# Nanobody mutations against immunity protein 53

Target, immunity protein 53 from Parachlamydiaceae (the sequence may be one domain of it): MKDDFLWILEWYNNQCDGDWEHKCGIHIETIDNPGWSITINFKGTELEGKNFQEIEKDYESANDWLICFVKNSKFEGRCAPLKLPEVLHIFREWVGPRIYPTDVPHN

Starting nanobody, the first baseline, with residues numbered sequentially along the chain: DVQLVESGGGVVQPGGSLRLSCVASGYAVGDLFMGWYRQAPGKEREKVAHIFRSGATYYADSAKGRFTISRDESKNTVYLQMNSLRPEDTAAYYCRAIIPELALFYWGQGTLVTVSS

All structures and binding effects described here are computed inferences; none has been measured.

Step 1. The mutations are F33→M in CDR1 and F105→Y in CDR3. In the baseline, the binder's F33 rests against the target's E54, E56 and I67, while F105 lies against the target's W65. If F33→M + F105→Y is made, binding to the target is predicted to be poorer, so the baseline stays. M33 keeps all three of its predecessor's contacts, but Y105 leaves W65 for I67. Losing the W65 contact may contribute, though the pair cannot be separated here.

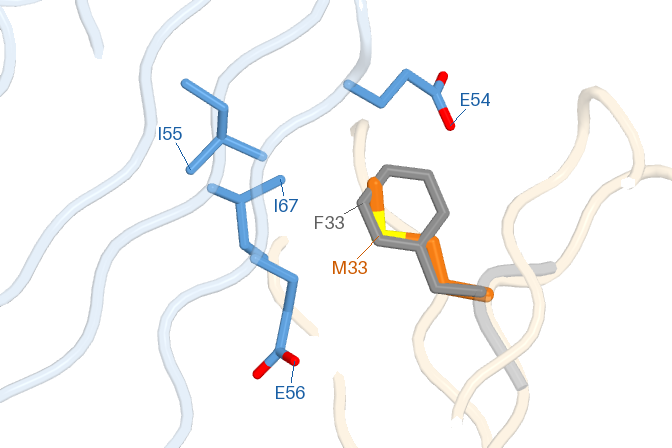
Close-up of F33→M near the target's E54, I55, E56 and I67, with the old side chain in gray, the new one in orange and the target in blue. Only one of the repeated predictions is pictured each time, with dashes for its possible hydrogen bonds; the discussion ignores those that don't recur across predictions.

Step 2. The mutation is F33→P, at the same CDR1 position, where phenylalanine touches the target's E54, E56 and I67. As a variant of the baseline, F33→P is predicted to be a much weaker binder of the target, and it is not carried forward. The model does not place P33 reliably, so no new contacts can be read. Proline is smaller than phenylalanine and has no aromatic ring, which probably leaves the apolar I67 less well covered.

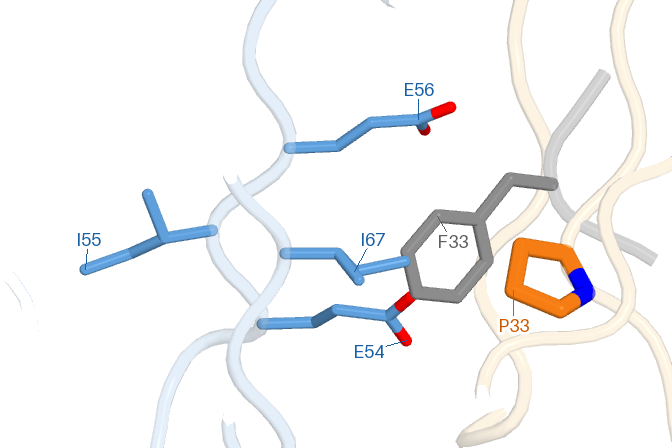
Close-up of F33→P near the target's E54, I55, E56 and I67.

Step 3. The mutations are G30→S in CDR1 and P100→V in CDR3. G30 has no lasting contact with the target; P100 sits against the target's F69. As a result of G30→S + P100→V, affinity toward the target is predicted to be lost by a wide margin, and the baseline is kept. Neither new residue is positioned with confidence, so the contacts do not explain the result or say which mutation is responsible.

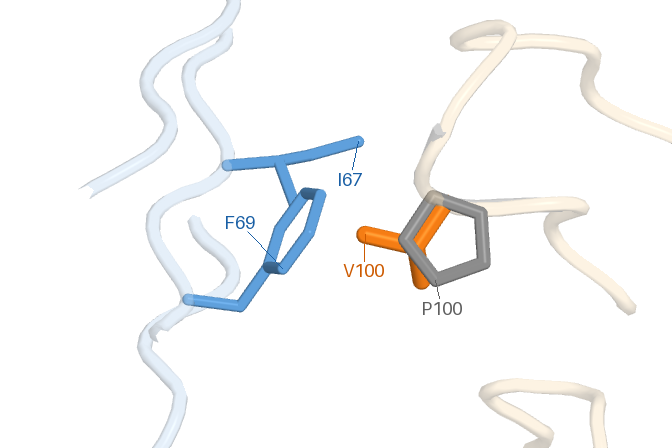
Close-up of P100→V near the target's I67 and F69.

Step 4. The mutation is F105→L in CDR3, which replaces the ring resting on the target's W65. If F105→L is made, binding is likely to be poorer, according to the model, and the baseline does not change. L105 finds no stable contact of its own. Elsewhere, the binder's K47 loses its salt bridge with E56, R96 loses its salt bridge with D58, and H50 trades packing against E56 for a hydrogen bond to it. The likely reason is that leucine, smaller and not aromatic, is a poor partner for the tryptophan.

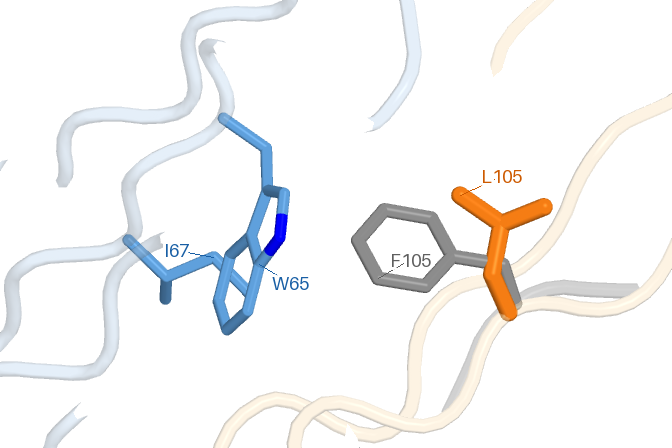
Close-up of F105→L near the target's W65 and I67.

Step 5. The mutations are F52→T and S54→N, both in CDR2. F52 lies over the target's E54, I55 and E56, while S54 only grazes Q53 and E54. As a variant of the baseline, F52→T + S54→N is predicted to be a stronger binder of the target, and it becomes the new baseline. T52 keeps only the E54 contact, and N54 now sits firmly against E54. Around them, Y37 packs against D58, K47 adds a salt bridge with D58, and A56 reaches Q53, while R96 gives up its salt bridge with D58. Removing a bulky aromatic ring from position 52 may help, but the two mutations arrive together and neither can be credited alone.

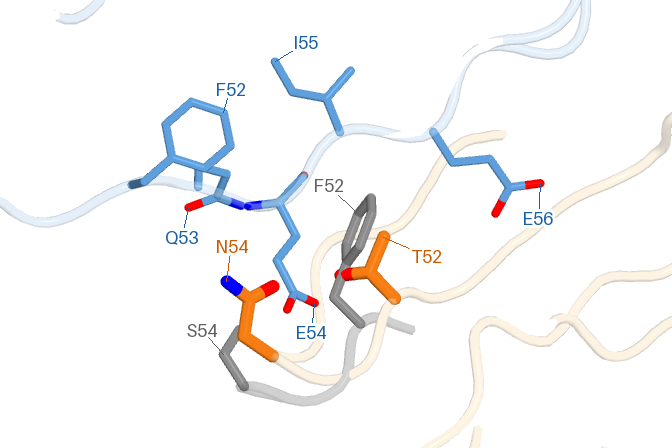
Close-up of F52→T and S54→N near the target's F52, Q53, E54, I55 and E56.

Step 6. The mutation is E101→V in CDR3. The binder's E101 lies against the target's F69, forms a salt bridge with K71, and makes a hydrogen bond to R78 through its own backbone. As a result of E101→V, affinity toward the target is predicted to be lost, and heavily; the baseline stays. V101 retains the F69 contact and the backbone hydrogen bond, but not the salt bridge. Valine carries no charge, so the positive K71 probably goes unanswered.

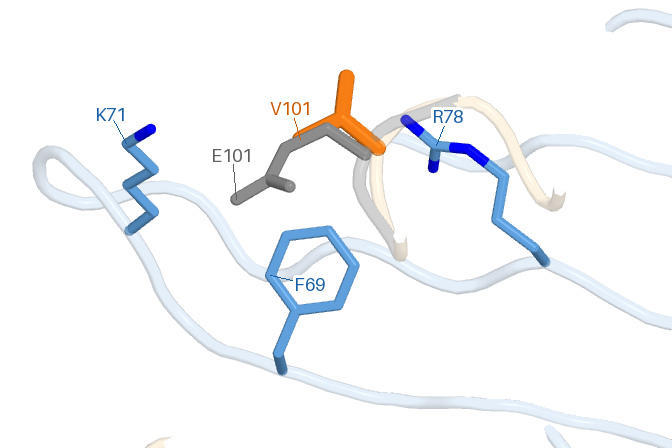
Close-up of E101→V near the target's F69, K71 and R78.

Step 7. The mutation is F33→Y in CDR1, which adds a hydroxyl group to the ring that touches the target's E54, E56 and I67. If F33→Y is made, binding is predicted to be far poorer, so the baseline is retained. Y33 keeps the old contacts and gains a hydrogen bond to E54, and Y37 now touches E60. Against that, K47 loses its salt bridge with D58, and R53 loses both its backbone hydrogen bond to E54 and its packing there. The polar hydroxyl may be costly beside apolar I67, with the new hydrogen bond failing to compensate.

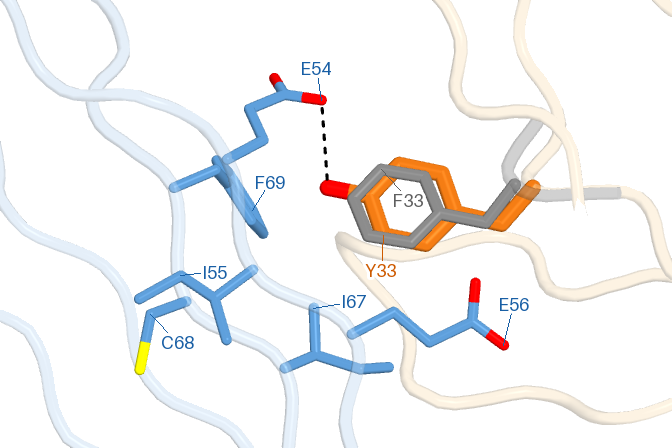
Close-up of F33→Y near the target's E54, I55, E56, I67, C68 and F69.

Step 8. The mutation is T52→L in CDR2, where threonine rests against the target's E54. As a variant of the baseline, T52→L is predicted to be a stronger binder of the target, and it becomes the new baseline. L52 holds the same E54 contact, while N54 gains a hydrogen bond to Q53. R53 loses its backbone hydrogen bond to E54, and A56 draws back from Q53. Leucine is larger and more apolar than threonine, so it may bury more surface here.

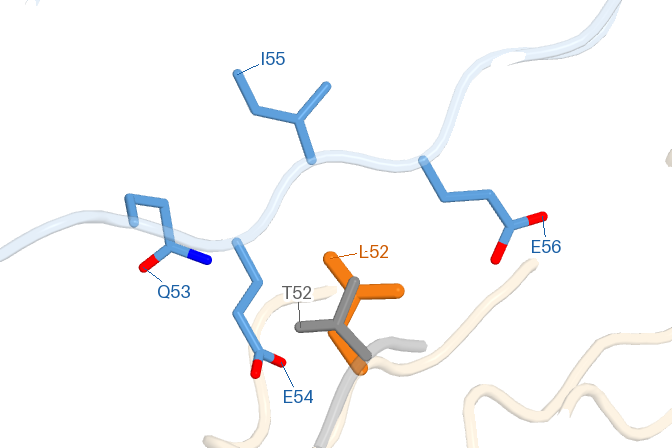
Close-up of T52→L near the target's Q53, E54, I55 and E56.

Step 9. The mutation is P100→W in CDR3, at the position that covers the target's F69. As a result of P100→W, affinity toward the target is predicted to be lost to a large degree, and the baseline is unchanged. W100 touches more of the target: E54, I55 and I67 as well as F69. But F33 loses its contacts with E54 and I67, and Y37 loses its hydrogen bond to D58. The large tryptophan probably takes space that F33 was using.

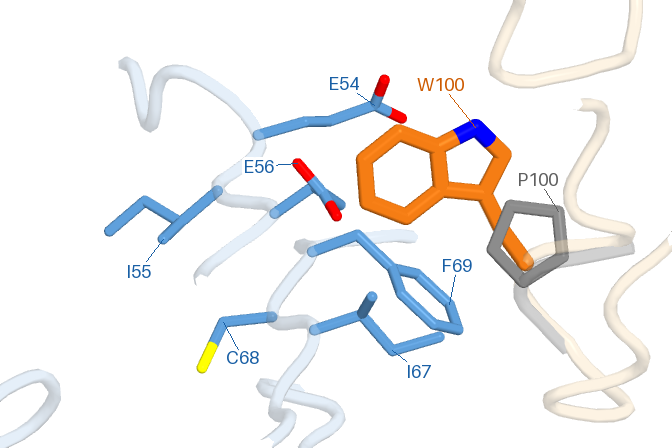
Close-up of P100→W near the target's E54, I55, E56, I67, C68 and F69.

Step 10. The mutation is N54→A in CDR2, which removes the side chain hydrogen-bonded to the target's Q53. If N54→A is made, binding is predicted to be comparable, and the baseline is kept. A54 makes only slight contact with E54, while the neighboring L52 extends onto I55 and E56. That added packing may offset the lost hydrogen bond.

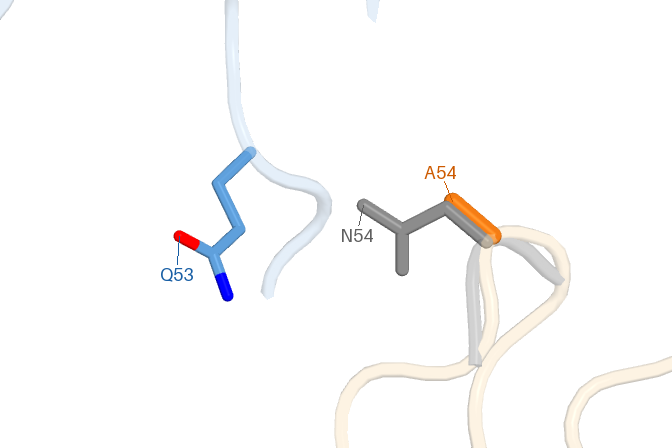
Close-up of N54→A near the target's Q53.

Step 11. The mutations are R53→I in CDR2 and A103→Y in CDR3. R53 packs against the target's E54 and forms a salt bridge with it. A103 touches W65 and R78 and makes a backbone hydrogen bond to N33. As a variant of the baseline, R53→I + A103→Y is predicted to be a much weaker binder of the target, and it is set aside. I53 makes a backbone hydrogen bond to E54, and Y103 adds I67 to its packing but drops the N33 bond. L52 also reaches I55 and E56, and N54 gains a backbone hydrogen bond to E54. Losing the positive charge opposite E54 is one plausible cause, but the effects of the two mutations are not separated.

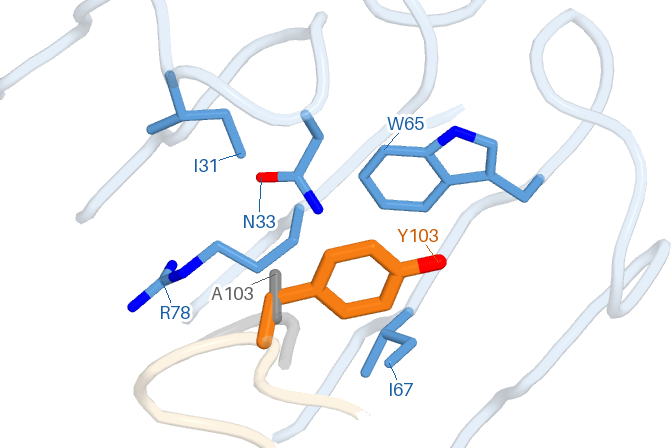
Close-up of A103→Y near the target's I31, N33, W65, I67 and R78.

Step 12. The mutations are A56→S in CDR2 and A103→W in CDR3. A56 has only marginal contact with the target's Q53; A103 has the N33, W65 and R78 contacts described in step 11. As a result of A56→S + A103→W, affinity toward the target is predicted to be lost, again by a large amount, so the baseline stays. S56 gains a hydrogen bond to Q53. W103 hydrogen-bonds to N33 and packs against N33, Y59, W65, I67 and R78. L52 also touches I55, R53 regains a backbone hydrogen bond to E54, and E101 packs against K71. The contact gains do not explain the loss; tryptophan may simply be too bulky at 103, though A56→S could also play a part.

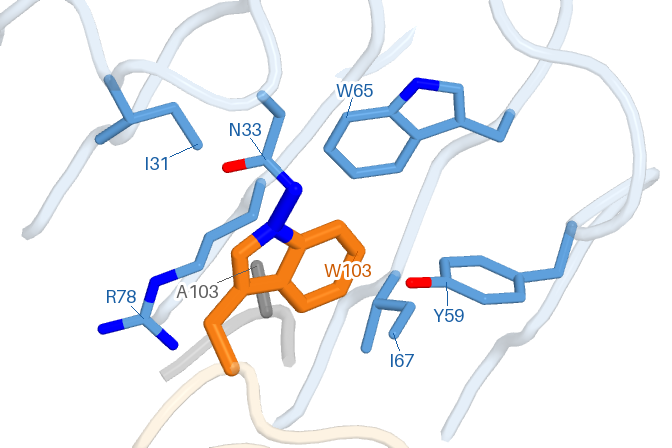
Close-up of A103→W near the target's I31, N33, Y59, W65, I67 and R78.

Step 13. The mutation is L52→Y in CDR2, where leucine lies against the target's E54. If L52→Y is made, binding is likely to be far poorer, by the model's estimate, and the baseline is kept. Y52 touches both E54 and I55, and F105 picks up a contact with I67. With contacts gained and none lost, the cause is not visible in them; a large aromatic ring may be hard to accommodate here.

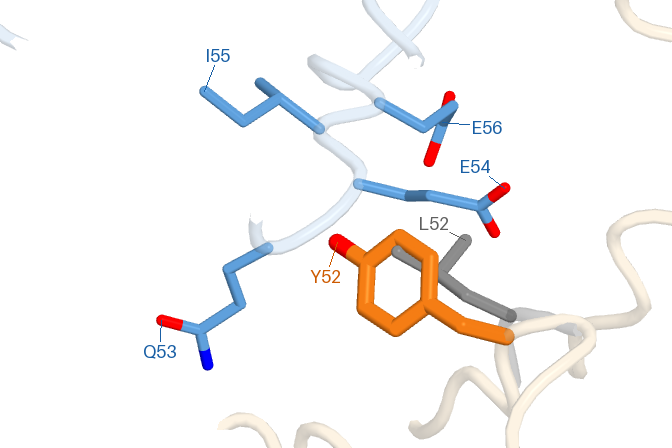
Close-up of L52→Y near the target's Q53, E54, I55 and E56.

Step 14. The mutations are R53→E in CDR2 and F105→Y in CDR3. R53 packs against the target's E54 and pairs with its charge, while F105 rests on W65. As a variant of the baseline, R53→E + F105→Y is predicted to be a much weaker binder of the target, and it is not adopted. E53 forms a salt bridge with K71 and a backbone hydrogen bond to E54, but its negative charge now lies close to that of E54. Y105 moves from W65 to Y59. H50 gains a hydrogen bond to E56, and N54 exchanges its hydrogen bond to Q53 for packing and a backbone hydrogen bond at E54. Repulsion between the two glutamates is a likely contributor, but the loss of the W65 contact may be another.

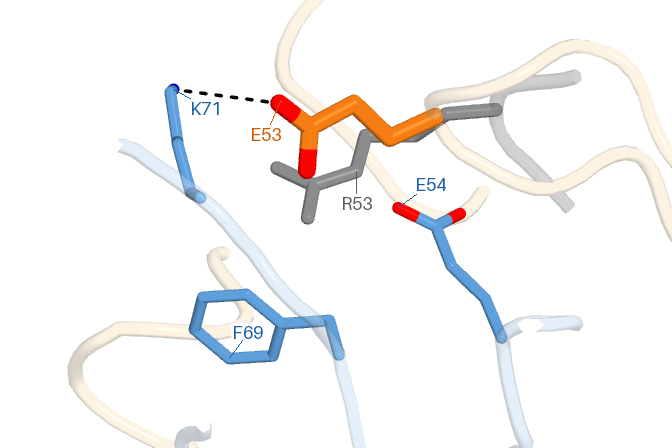
Close-up of R53→E near the target's E54, F69 and K71.

Step 15. The mutation is L52→F in CDR2, at the position resting on the target's E54. As a result of L52→F, affinity toward the target is predicted to be lost, and the drop is large; the baseline remains. F52 touches E54 and I55, and F105 also reaches I67, the same contact changes as with tyrosine in step 13. Since phenylalanine has no hydroxyl, the shared aromatic bulk is the likelier problem.

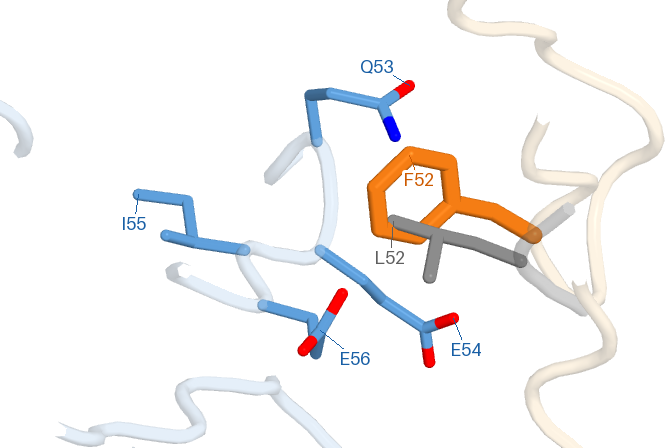
Close-up of L52→F near the target's Q53, E54, I55 and E56.

Step 16. The mutation is A56→V in CDR2, where alanine barely meets the target's Q53. If A56→V is made, binding is predicted to be comparable, and the baseline is unchanged. V56 packs more fully against Q53. Contact between an apolar side chain and a polar one probably adds little.

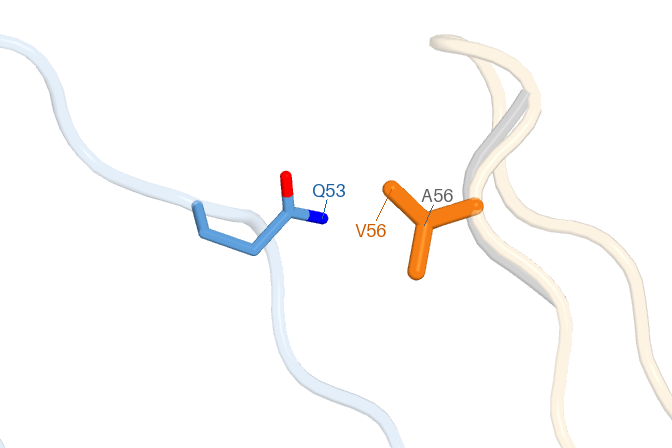
Close-up of A56→V near the target's Q53.

Step 17. The mutation is P100→N in CDR3, which replaces the proline lying on the target's F69. As a variant of the baseline, P100→N is predicted to be a much weaker binder of the target, so the baseline stays. N100 cannot be placed with confidence. Asparagine is polar, and so probably a poor match for the aromatic F69.

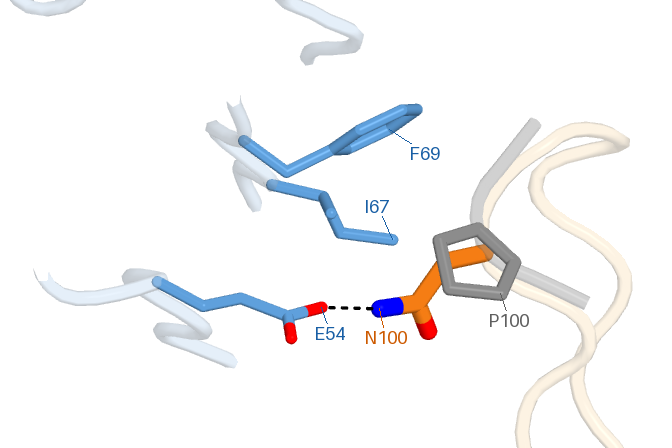
Close-up of P100→N near the target's E54, I67 and F69.

Step 18. The mutation is F105→W in CDR3, where phenylalanine packs against the target's W65. As a result of F105→W, affinity toward the target is predicted to be neither gained nor lost, and the baseline is kept. W105 holds W65 and adds I67, while R53 gains a backbone hydrogen bond to E54. Tryptophan is also aromatic and apolar, so it probably fills the same role.

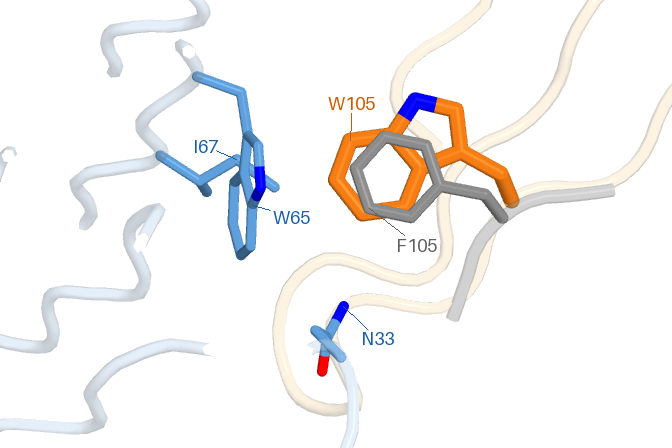
Close-up of F105→W near the target's N33, W65 and I67.

The best design overall is the baseline set at step 8, which differs from the start by F52→L + S54→N. It is predicted to bind far more strongly than the starting nanobody, and its modelled interface is confident.

Final nanobody: DVQLVESGGGVVQPGGSLRLSCVASGYAVGDLFMGWYRQAPGKEREKVAHILRNGATYYADSAKGRFTISRDESKNTVYLQMNSLRPEDTAAYYCRAIIPELALFYWGQGTLVTVSS

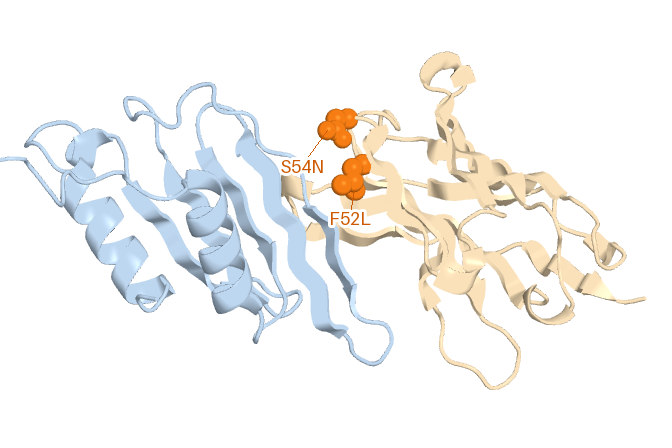
The whole final complex, with the target in pale blue, the binder in pale orange and the side chains that differ from the start as orange spheres.

What this target wants from a binder, as far as the predictions show, is apolar side chains of the right size set among well-matched charges. At position 33 they favor phenylalanine, over E54, E56 and I67; proline and tyrosine are both much worse, and methionine was tried only alongside another mutation. At 52 they favor leucine, which does better than threonine and far better than phenylalanine or tyrosine, so aromatic rings are best avoided there. At 105 they favor an apolar aromatic residue against W65: phenylalanine and tryptophan are comparable, leucine is worse, and tyrosine appears only in losing pairs.

Proline is favored at 100, against F69, where tryptophan and asparagine each cost a great deal. Glutamate is favored at 101, where its charge answers K71. Arginine at 53 suits the acidic E54, and small alanine at 103 suits the space near N33, W65 and R78, but replacements at these two positions were tested only in pairs, so this advice is tentative. Positions 54 and 56 look more tolerant: alanine at 54 and valine at 56 change little. The broader caution is that extra contacts do not guarantee stronger predicted binding, as the large residues at 52, 100 and 103 suggest.